Nanobody mutations against a head decoration protein

The target is the head decoration protein of Aurantimonas coralicida: MAIDSNLYTIPGLKAEKDLSSHQFKAMELSGAFQVDLPDSAADIVVGILQNKPAAAGRAAEVRQFGITKWKAGATITVGARVGTTSAGLAVVKTANNDWFNGIALSAGDNGEIVEVLLTGGGYFGT

The starting nanobody, numbered sequentially along its chain: QVQLQESGGGLVQAGGSLRLSCAASGTISSIIDEGWYRQAPGKERELVAGISSDGGTYYADSVKGRFTISRDNAKNTVYLQMNSLKPEDTAVYYCAVITAARGRRRFAELYWGQGTQVTVSS

Co-folded model of the target and the binder:
């Protein structure tokens, strides 16, 4: 029996470029089974980068569900609904109709790693 | 909900060719990437070729120059043309698609076909 740490990832994803400095940032699909940082807030997020692929074509491990480390782009408080910036950083989402990707399980300031429960998405409503 | 139906596998001599087909049905407007994976006995499933909705393509190094992925949008069908087949290409080949909603950030979903056997004899 193999231990499959990729139960919550899409197999075969590849880095578009050197992403080794972007561990724990949100990733978008940027080509056929290829990922890069988001280039806008409207991009389709595939998950949070878990490894450090050092060149184009290297394997990218991207977690879609469960608890993940995520680099903060602003102050994050425990219990906050969090989503991504265009740089792939976690930020609190509070506006109506904002899409958020998870719930913060730890707190942190800009540039720190926080732990987030990825919920598969949701909208801030009513 | 995307359903995938593969065809075109079989037994072929080394150096021969096969064309695999994957017809997609259901909520196909949400498909953003389509691809072919393969799995040999005792090995992990690996991505062989992919095509994005904007026409960008990917090929594993082991198949570059021999395999060609293409798409017929009118038929919602993706093809894998496999030329110059080698015994090492023997595997079950799976069609796969990645879906996502547009306009808001969402996580992608992966759907699989049932697989088609390709056997390359020496």
């Amino acid at each position: 029996m193999a231990i499959d740490s990729n139960l919550y990832t899409i197999p075969g994803l590849k880095a578009e470029k050197d992403l080794s400095s972007h561990q724990f940032k949100a990733m978008e699909l940027s080509g056929a089974f290829q990922v890069d940082l988001p280039d806008s807030a409207a991009d389709i997020v595939v998950g949070i980068l878990q490894n450090k692929p050092a060149a184009a074509g290297r394997a990218a491990e991207v977690r879609q569900f469960g608890i993940t480390k995520w680099k903060a782009g602003a102050t994050i408080t425990v219990g906050a609904r969090v989503g991504t910036t265009s740089a792939g950083l976690a930020v609190v989402k509070t506006a109506n109709n904002d899409w958020f990707n998870g719930i913060a399980l730890s707190a942190g300031d800009n540039g720190e790693i926080v732990e987030v429960l990825l919920t598969g998405g949701g909208y801030f409503g009513t | 909900q995307v359903q995938l139906q593969e065809s075109g596998g079989g037994l072929v001599q080394a150096g021969g060719s096969l064309r695999l087909s994957c017809a997609a049905s259901g909520t196909i407007s949400s498909i953003i990437d389509e691809g072919w994976y393969r799995q040999a006995p005792g090995k992990e499933r690996e991505l062989v070729a992919g095509i994005s909705s904007d026409g960008g393509t990917y090929y594993a190094d082991s198949v570059k120059g021999r395999f060609t992925i293409s798409r017929d949008n009118a038929k919602n069908t993706v093809y894998l043309q496999m030329n110059s087949l080698k015994p090492e290409d023997t595997a079950v080949y799976y069609c796969a698609v990645i879906t996502a909603a547009r306009g808001r950030r969402r996580f992608a979903e992966l759907y699989w076909g049932q697989g088609t056997q390709v056997t390359v004899s020496s």

All structures and binding changes here are computer predictions, not measurements.

Design 1. Does Asp33Glu/Leu110Lys improve recognition of the target? Binder Asp33, in CDR1, rests against target Phe33 and hydrogen-bonds to its backbone, while CDR3's Leu110 grazes target Ile10 and Pro11. Prediction: No, recognition worsens. No reliable pose emerges. The longer acid may misplace the hydrogen bond, or lysine may suit its nonpolar neighbors poorly.

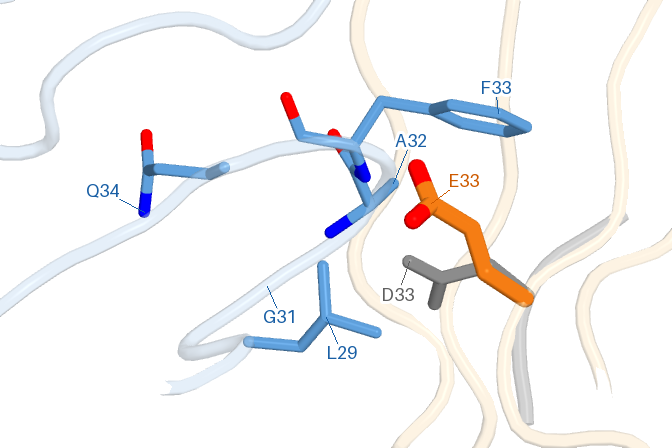
Asp33Glu overlaid on the earlier pose near target Leu29 and Phe33, with the old side chain gray, the new one orange and target residues blue. Here and below, any dashes link polar atoms that lie close in one sampled model; the text goes by what most predictions agree on, which may be fewer bonds.

Design 2. What does Ile98Val do to affinity? Ile98, in CDR3, sits against target Ile10, Leu29 and Phe33. Prediction: It lowers it. The binder cannot be placed with confidence. Valine is just one carbon smaller, which suggests that this hydrophobic patch needs close filling.

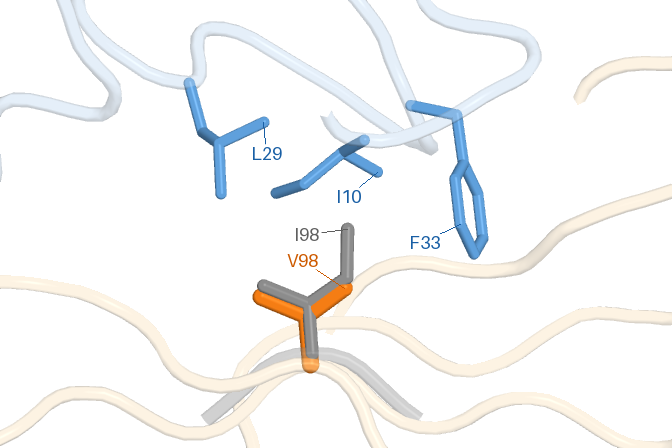
Ile98Val overlaid on the earlier pose, with target Ile10, Leu29 and Phe33.

Design 3. Say we engineer Ile98Asp/Arg102Lys into CDR3, where Ile98 meets that same patch and Arg102 has no lasting target contact. Gain, loss or no real change in binding? Prediction: Loss. The pose is unresolved. Burying a carboxylate among hydrophobic side chains is a plausible cause, although Arg102Lys may contribute.

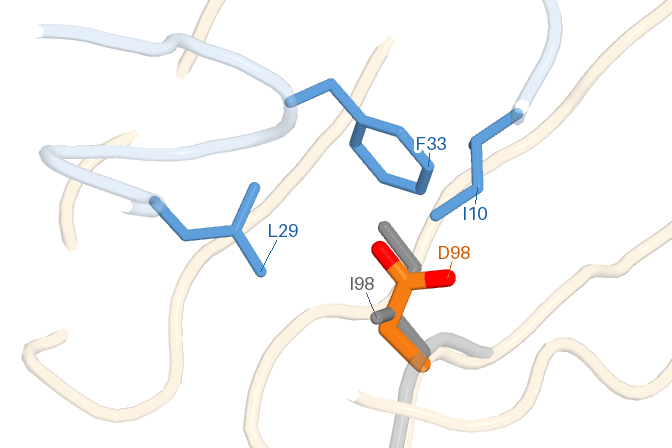
Ile98Asp overlaid on the earlier pose, with target Ile10, Leu29 and Phe33.

Design 4. Does Arg105Pro push affinity up or down? In CDR3, Arg105 leans on target Thr84, and its backbone hydrogen-bonds to target Trp99. Prediction: Up. Pro105 gives up those interactions and lies against Trp99. Proline pairs well with aromatic rings and may also steady the loop. This design becomes the current lead.

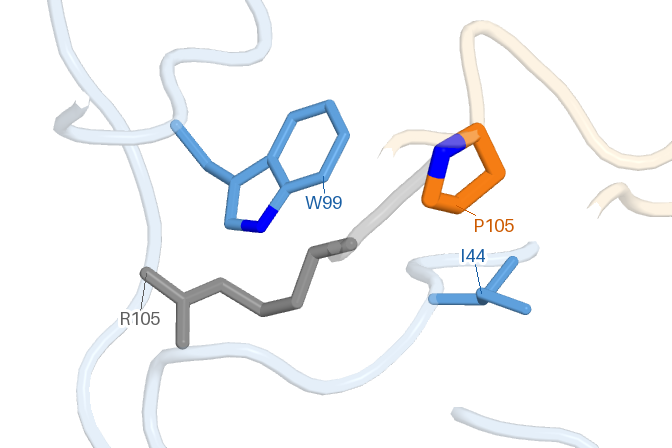
Arg105Pro beside target Ile44 and Trp99, with the old binder overlaid on the new pose.

Design 5. How does Ile32Phe/Glu34Tyr/Gly50Leu compare with the current lead? In CDR1, Ile32 contacts target Leu29 and Glu34 skims target Phe33; CDR2's Gly50 lightly touches target Ala32 and Phe33. Prediction: It probably underperforms by a wide margin. No dependable pose is found. Enlarging all these side chains may overcrowd the area around target Phe33.

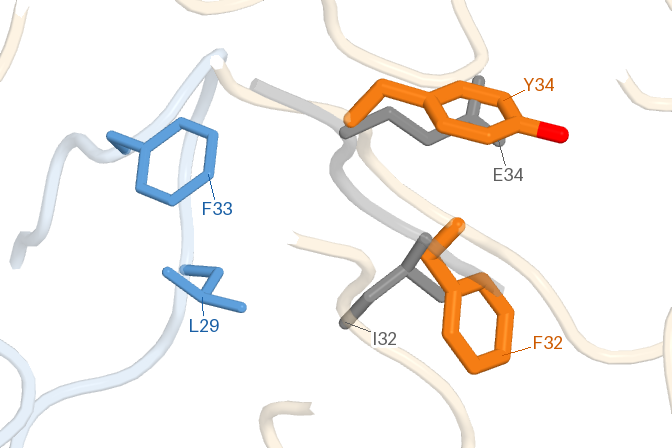
Ile32Phe/Glu34Tyr overlaid on the earlier pose, with target Leu29 and Phe33.

Design 6. Would Gly35Phe/Gly56Leu/Arg104Phe be preferred over the current lead? Gly35 (CDR1), Gly56 (CDR2) and Arg104 (CDR3) only brush target Phe33, Ala32 and Trp99, respectively. Prediction: No, the lead binds far better. The variant has no convincing placement. A light contact need not mean spare room, and either glycine site may be too tight for such bulk.

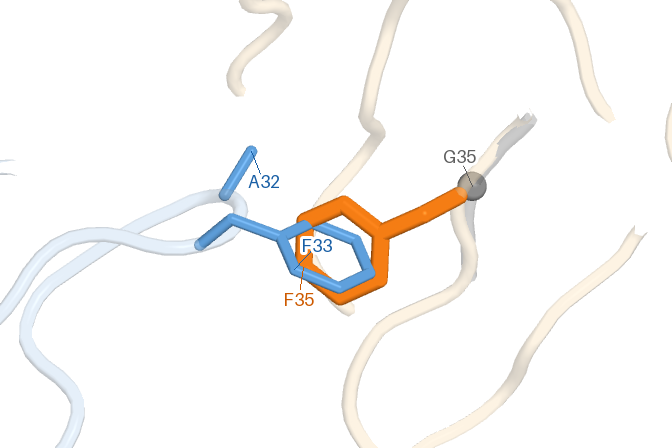
Gly35Phe overlaid on the earlier pose, with target Ala32 and Phe33.

Design 7. Does Ile32Leu/Arg106His/Phe107Trp confer improved recognition? In the current lead, Ile32 contacts target Leu29. In CDR3, Arg106 grazes target Gly120, and Phe107 grazes target Gln64 and Gly120. Prediction: Yes, recognition improves. The pose shifts, and Leu32 meets both target Leu29 and Ile44. His106 contacts target Ala42 and Trp99 and hydrogen-bonds to the backbones of Ala42 and Val45. Trp107 spreads over target Val45, Gly47, Gln64, Asn101, Leu118 and Gly120, where the glycines plausibly leave room for a broad ring. No mutation can be credited alone, and all three carry forward.

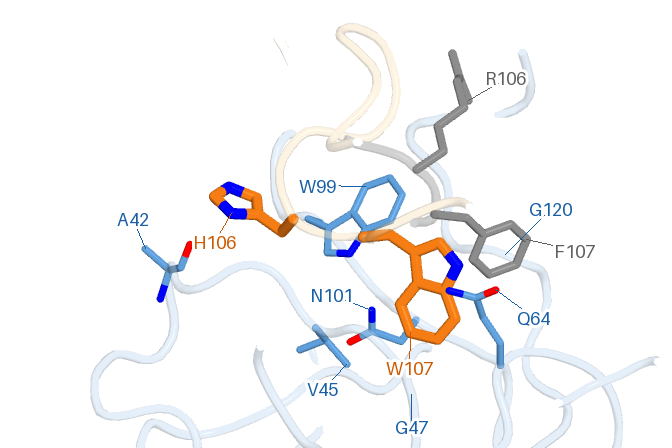
Phe107Trp/Arg106His among target Ala42, Val45, Gly47, Gln64, Trp99, Asn101 and Gly120.

Design 8. What does Tyr58Asn/Trp107Tyr do to affinity? CDR2's Tyr58 lies against target Lys14, and Trp107 covers the surface around target Val45 and Gly47. Prediction: It lowers it. Asn58 keeps Lys14 and adds a hydrogen bond to the target Ala32 backbone, but Tyr107 rests only on target Phe65 and Gly120. Binder His106 also loses its backbone pairing with target Val45. The smaller ring may anchor CDR3 less well.

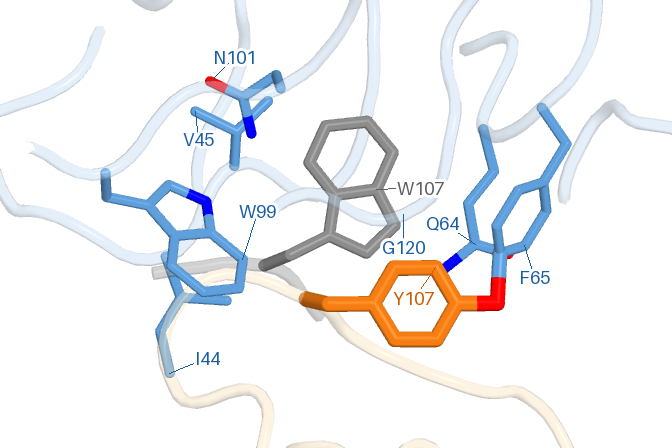
Trp107Tyr with target Val45, Gln64, Phe65, Asn101 and Gly120.

Design 9. Suppose we introduce Asp33Tyr/Gly103Asn. Binder Asp33 holds target Phe33 through contact and a hydrogen bond, while CDR3's Gly103 skims target Trp99 and Tyr123. Gain, loss or no real change? Prediction: A large loss. The pose becomes uncertain. Tyrosine may be too big to make aspartate's bond, or the loop may need glycine's flexibility.

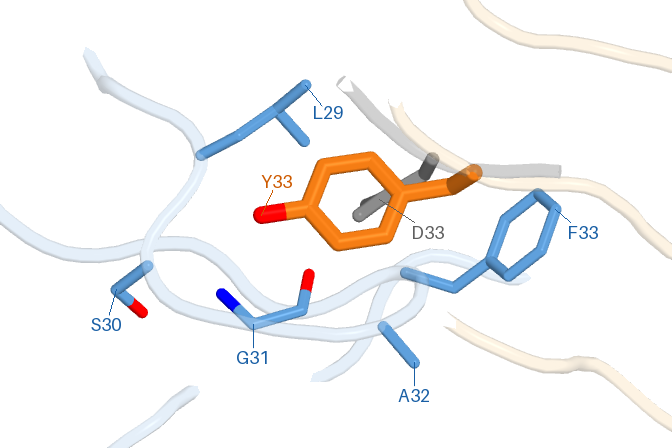
Asp33Tyr overlaid on the earlier pose, with target Leu29 through Phe33.

Design 10. Does Gly56Lys/Gly103Ala/His106Thr move affinity up or down? Gly56 brushes target Ala32, Gly103 brushes target Trp99 and Tyr123, and His106 engages target Ala42, Val45 and Trp99. Prediction: Neither direction, it seems. Lys56 reaches target Gly31 and Ala32, and Ala103 stays peripheral. Thr106 loses Ala42 but keeps Trp99 and the Val45 pairing, and its backbone bonds to target Asn101. Main-chain bonds may matter more here than the histidine ring, though opposing effects could cancel. The current lead stays.

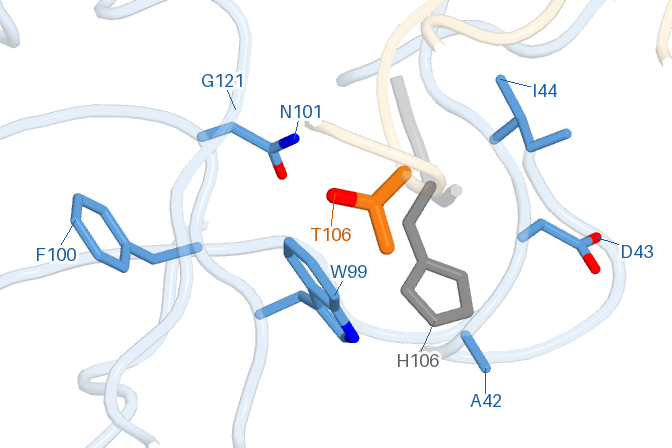
His106Thr with target Ala42, Ile44, Trp99 and Asn101.

Design 11. How does Tyr58Asn/Ala100Pro/Trp107Tyr measure up to the current lead? Tyr58 contacts target Lys14, CDR3's Ala100 grazes target Ile44, and Trp107 spans its broad site. Prediction: It probably underperforms. Asn58 trades Lys14 for target Ala32, and Pro100 still only grazes Ile44. Tyr107 bonds to the target Gln64 backbone but lacks tryptophan's contacts with target Val45, Gly47, Asn101 and Leu118. Lost coverage may again be responsible, but Trp107Tyr is never separated from Tyr58Asn.

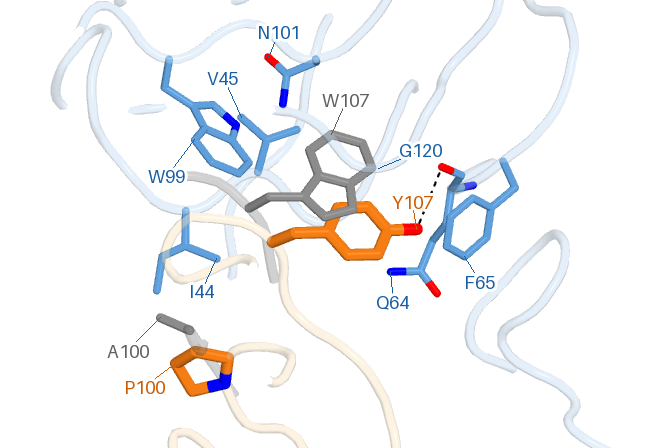
Trp107Tyr/Ala100Pro with target Ile44, Val45, Gln64, Phe65 and Gly120.

Design 12. Would Ile98Leu/Arg104Trp engage the target better than the current lead? Ile98 meets target Ile10, Leu29 and Phe33. Arg104 now lies against target Trp99 and Gly120, hydrogen-bonding to the latter's backbone. Prediction: No, the lead binds better. Leu98 keeps the same partners, while Trp104 swaps arginine's contacts for target Tyr123, and binder Leu110 leaves target Ile10. Either the lost hydrogen bond or leucine's different branching could be the cost.

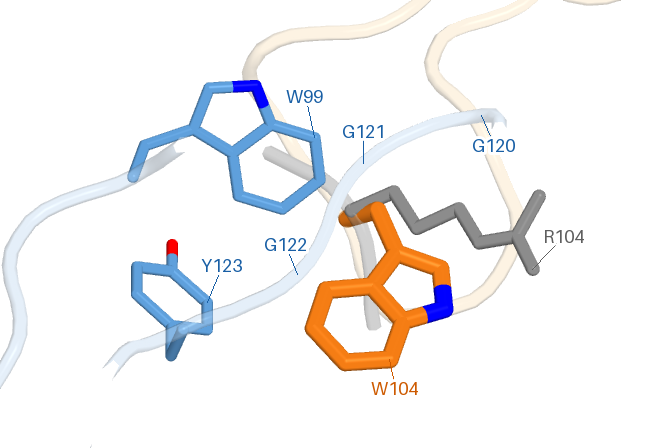
Arg104Trp with target Trp99, Gly120 and Tyr123.

Design 13. Does Tyr58Arg/Arg104Lys/Glu109Ala improve recognition? Tyr58 rests on target Lys14, Arg104 engages target Trp99 and Gly120, and CDR3's Glu109 skims target Gln64. Prediction: No, recognition worsens sharply. No trustworthy pose results. Arg58 would bring positive charge beside target Lys14, and Lys104 lacks arginine's flat guanidinium group; either might contribute.

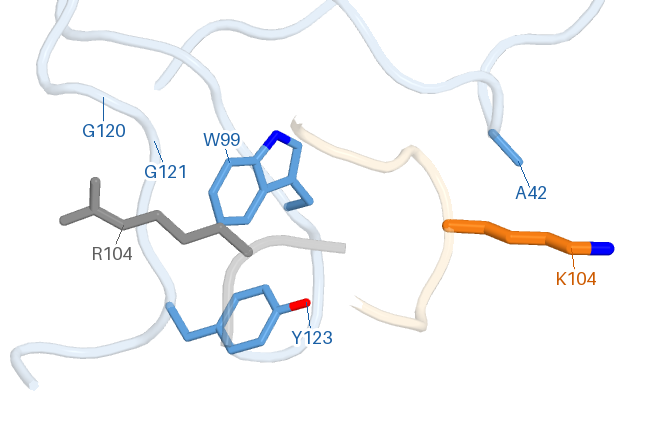
Arg104Lys overlaid on the earlier pose, with target Trp99, Gly120 and Tyr123.

Design 14. What does Ile51Arg/Gly103Asp/Pro105Thr do to affinity? CDR2's Ile51 lightly touches target Ala32 and Phe33. Gly103 brushes target Trp99 and Tyr123, and Pro105 sits against both. Prediction: It lowers it greatly. The binder finds no settled position. Replacing both glycine and proline may reshape CDR3, while a charge at 51 may disturb the nanobody's own packing.

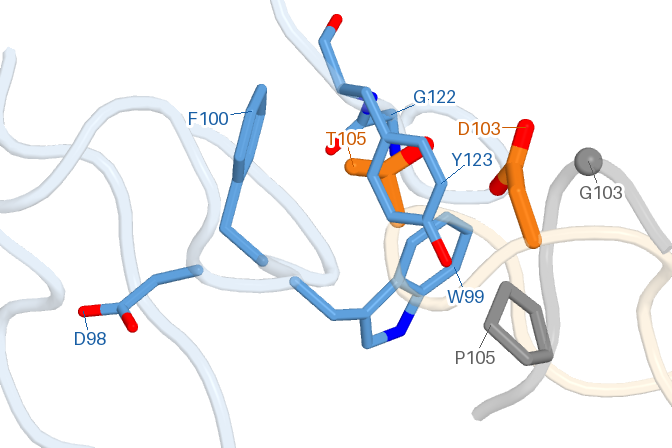
Gly103Asp/Pro105Thr overlaid on the earlier pose, with target Asp98, Trp99 and Tyr123.

Design 15. Say we make Gly56Ser, where the glycine just reaches target Ala32. Gain, loss or no real change? Prediction: No real change. Ser56 only skims target Gly31 and Ala32, so this edge position seems to accept a small polar group without benefit. The current lead keeps glycine.

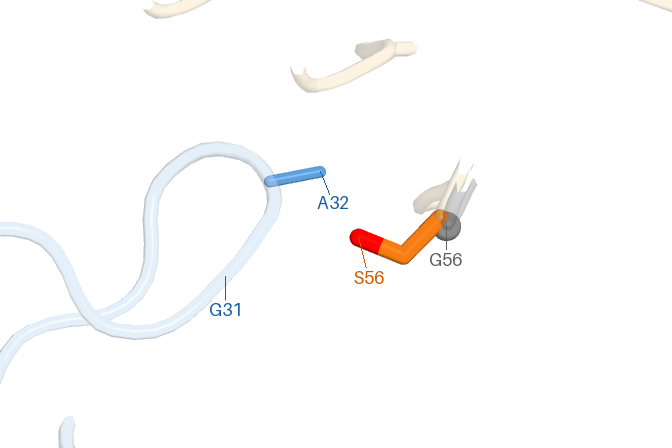
Gly56Ser beside target Gly31 and Ala32.

Design 16. Does Asp33Trp/Ile51Val/His106Phe send affinity up or down? Binder Asp33 bonds to the target Phe33 backbone, Ile51 grazes target Ala32 and Phe33, and His106 engages target Ala42, Val45 and Trp99. Prediction: Down. The binder docks differently, with Trp33 on target Ile67 and Leu105, Phe106 by target Arg81 and Phe100, and Val51 out of steady contact. The larger rings may not fit the earlier arrangement.

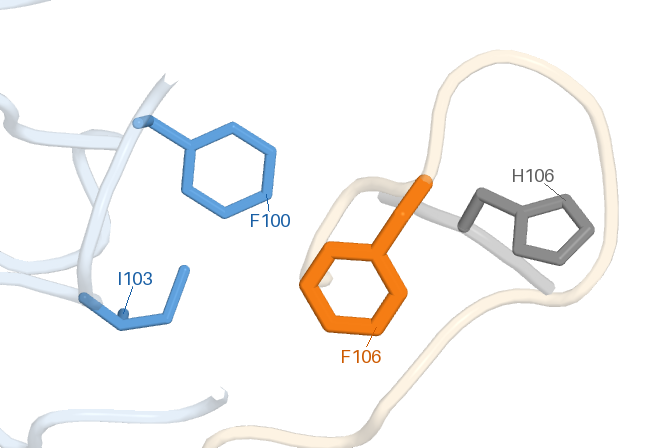
His106Phe near target Phe100 and Ile103, with the old binder overlaid on the new pose.

Design 17. How does Leu32Arg/Asp33Asn compare with the current lead? Leu32 contacts target Leu29 and Ile44, and Asp33 contacts target Phe33 and bonds to its backbone. Prediction: It probably outperforms the lead. Arg32 retains only Ile44, while Asn33 keeps the bond and nestles against target Leu29, Ala32 and Phe33. Binder His106 trades target Ala42 for Ile44 and a backbone pairing with Asp43, Pro105 gains target Val45, and Arg104 no longer rests on target Gly120. A neutral amide may be easier to bury than an acid, and arginine may suit the nearby target Asp43, though no salt bridge appears. Both mutations carry forward, their effects unseparated.

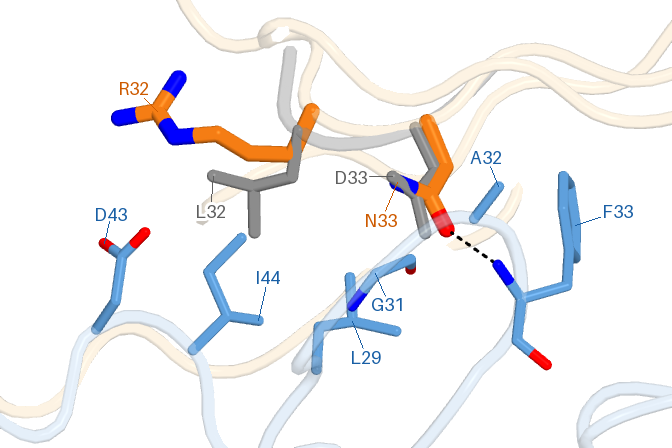
Asp33Asn/Leu32Arg with target Leu29, Ala32, Phe33, Asp43 and Ile44.

Design 18. Would Asn33Ile/Ile51Glu/Ser52Met be preferred over the current lead? Asn33 makes the contacts just described, Ile51 brushes target Ala32 and Phe33, and CDR2's Ser52 sits on target Ala32. Prediction: No, the lead binds far better. Ile33 keeps the same neighbors but loses the hydrogen bond, Glu51 grazes Ala32, and Met52 adds target Gly31. Binder His106 loses target Asp43 and Ile44, and Pro105 loses target Val45. The missing bonds or the charge at 51 may outweigh the added contacts.

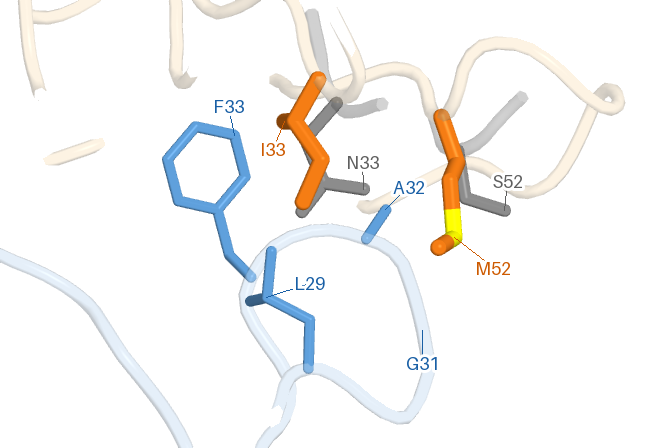
Asn33Ile/Ser52Met with target Leu29, Gly31, Ala32 and Phe33.

The best overall is design 17, carrying Ile32Arg/Asp33Asn/Arg105Pro/Arg106His/Phe107Trp. It is predicted to bind far better than the starting nanobody, with moderate confidence in the interface.

Its sequence is: QVQLQESGGGLVQAGGSLRLSCAASGTISSIRNEGWYRQAPGKERELVAGISSDGGTYYADSVKGRFTISRDNAKNTVYLQMNSLKPEDTAVYYCAVITAARGRPHWAELYWGQGTQVTVSS

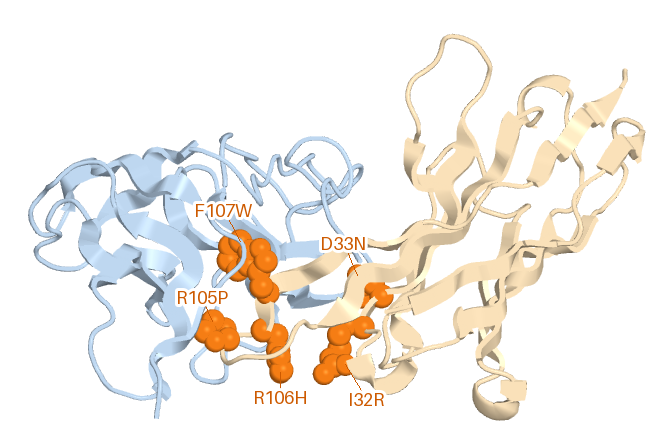
The final complex, target pale blue and binder pale orange, with side chains that differ from the start as orange spheres.

What does this target want from a binder? Around target Ile10, Leu29 and Phe33, the predictions favor isoleucine at binder position 98 and a compact hydrogen-bonding residue at 33, with Asn33 and Arg32 the best pairing tried. Framework Tyr37, Leu47 and Trp112, never varied, meet target Pro11, Gly12 and Phe33, while Tyr58 rests on target Lys14. In CDR3, the predictions favor proline at 105, backbone pairing from 106 and 108 to target Val45, and a broad tryptophan at 107 over target Gly47 and Gly120.

They disfavor shrinking Ile98. Less certainly, since these mutations come in groups, they argue against bulky or purely hydrophobic residues at 33, large replacements for Gly35 and Gly50, charge at 51 or 98, and giving up Tyr58, Arg104 or Trp107.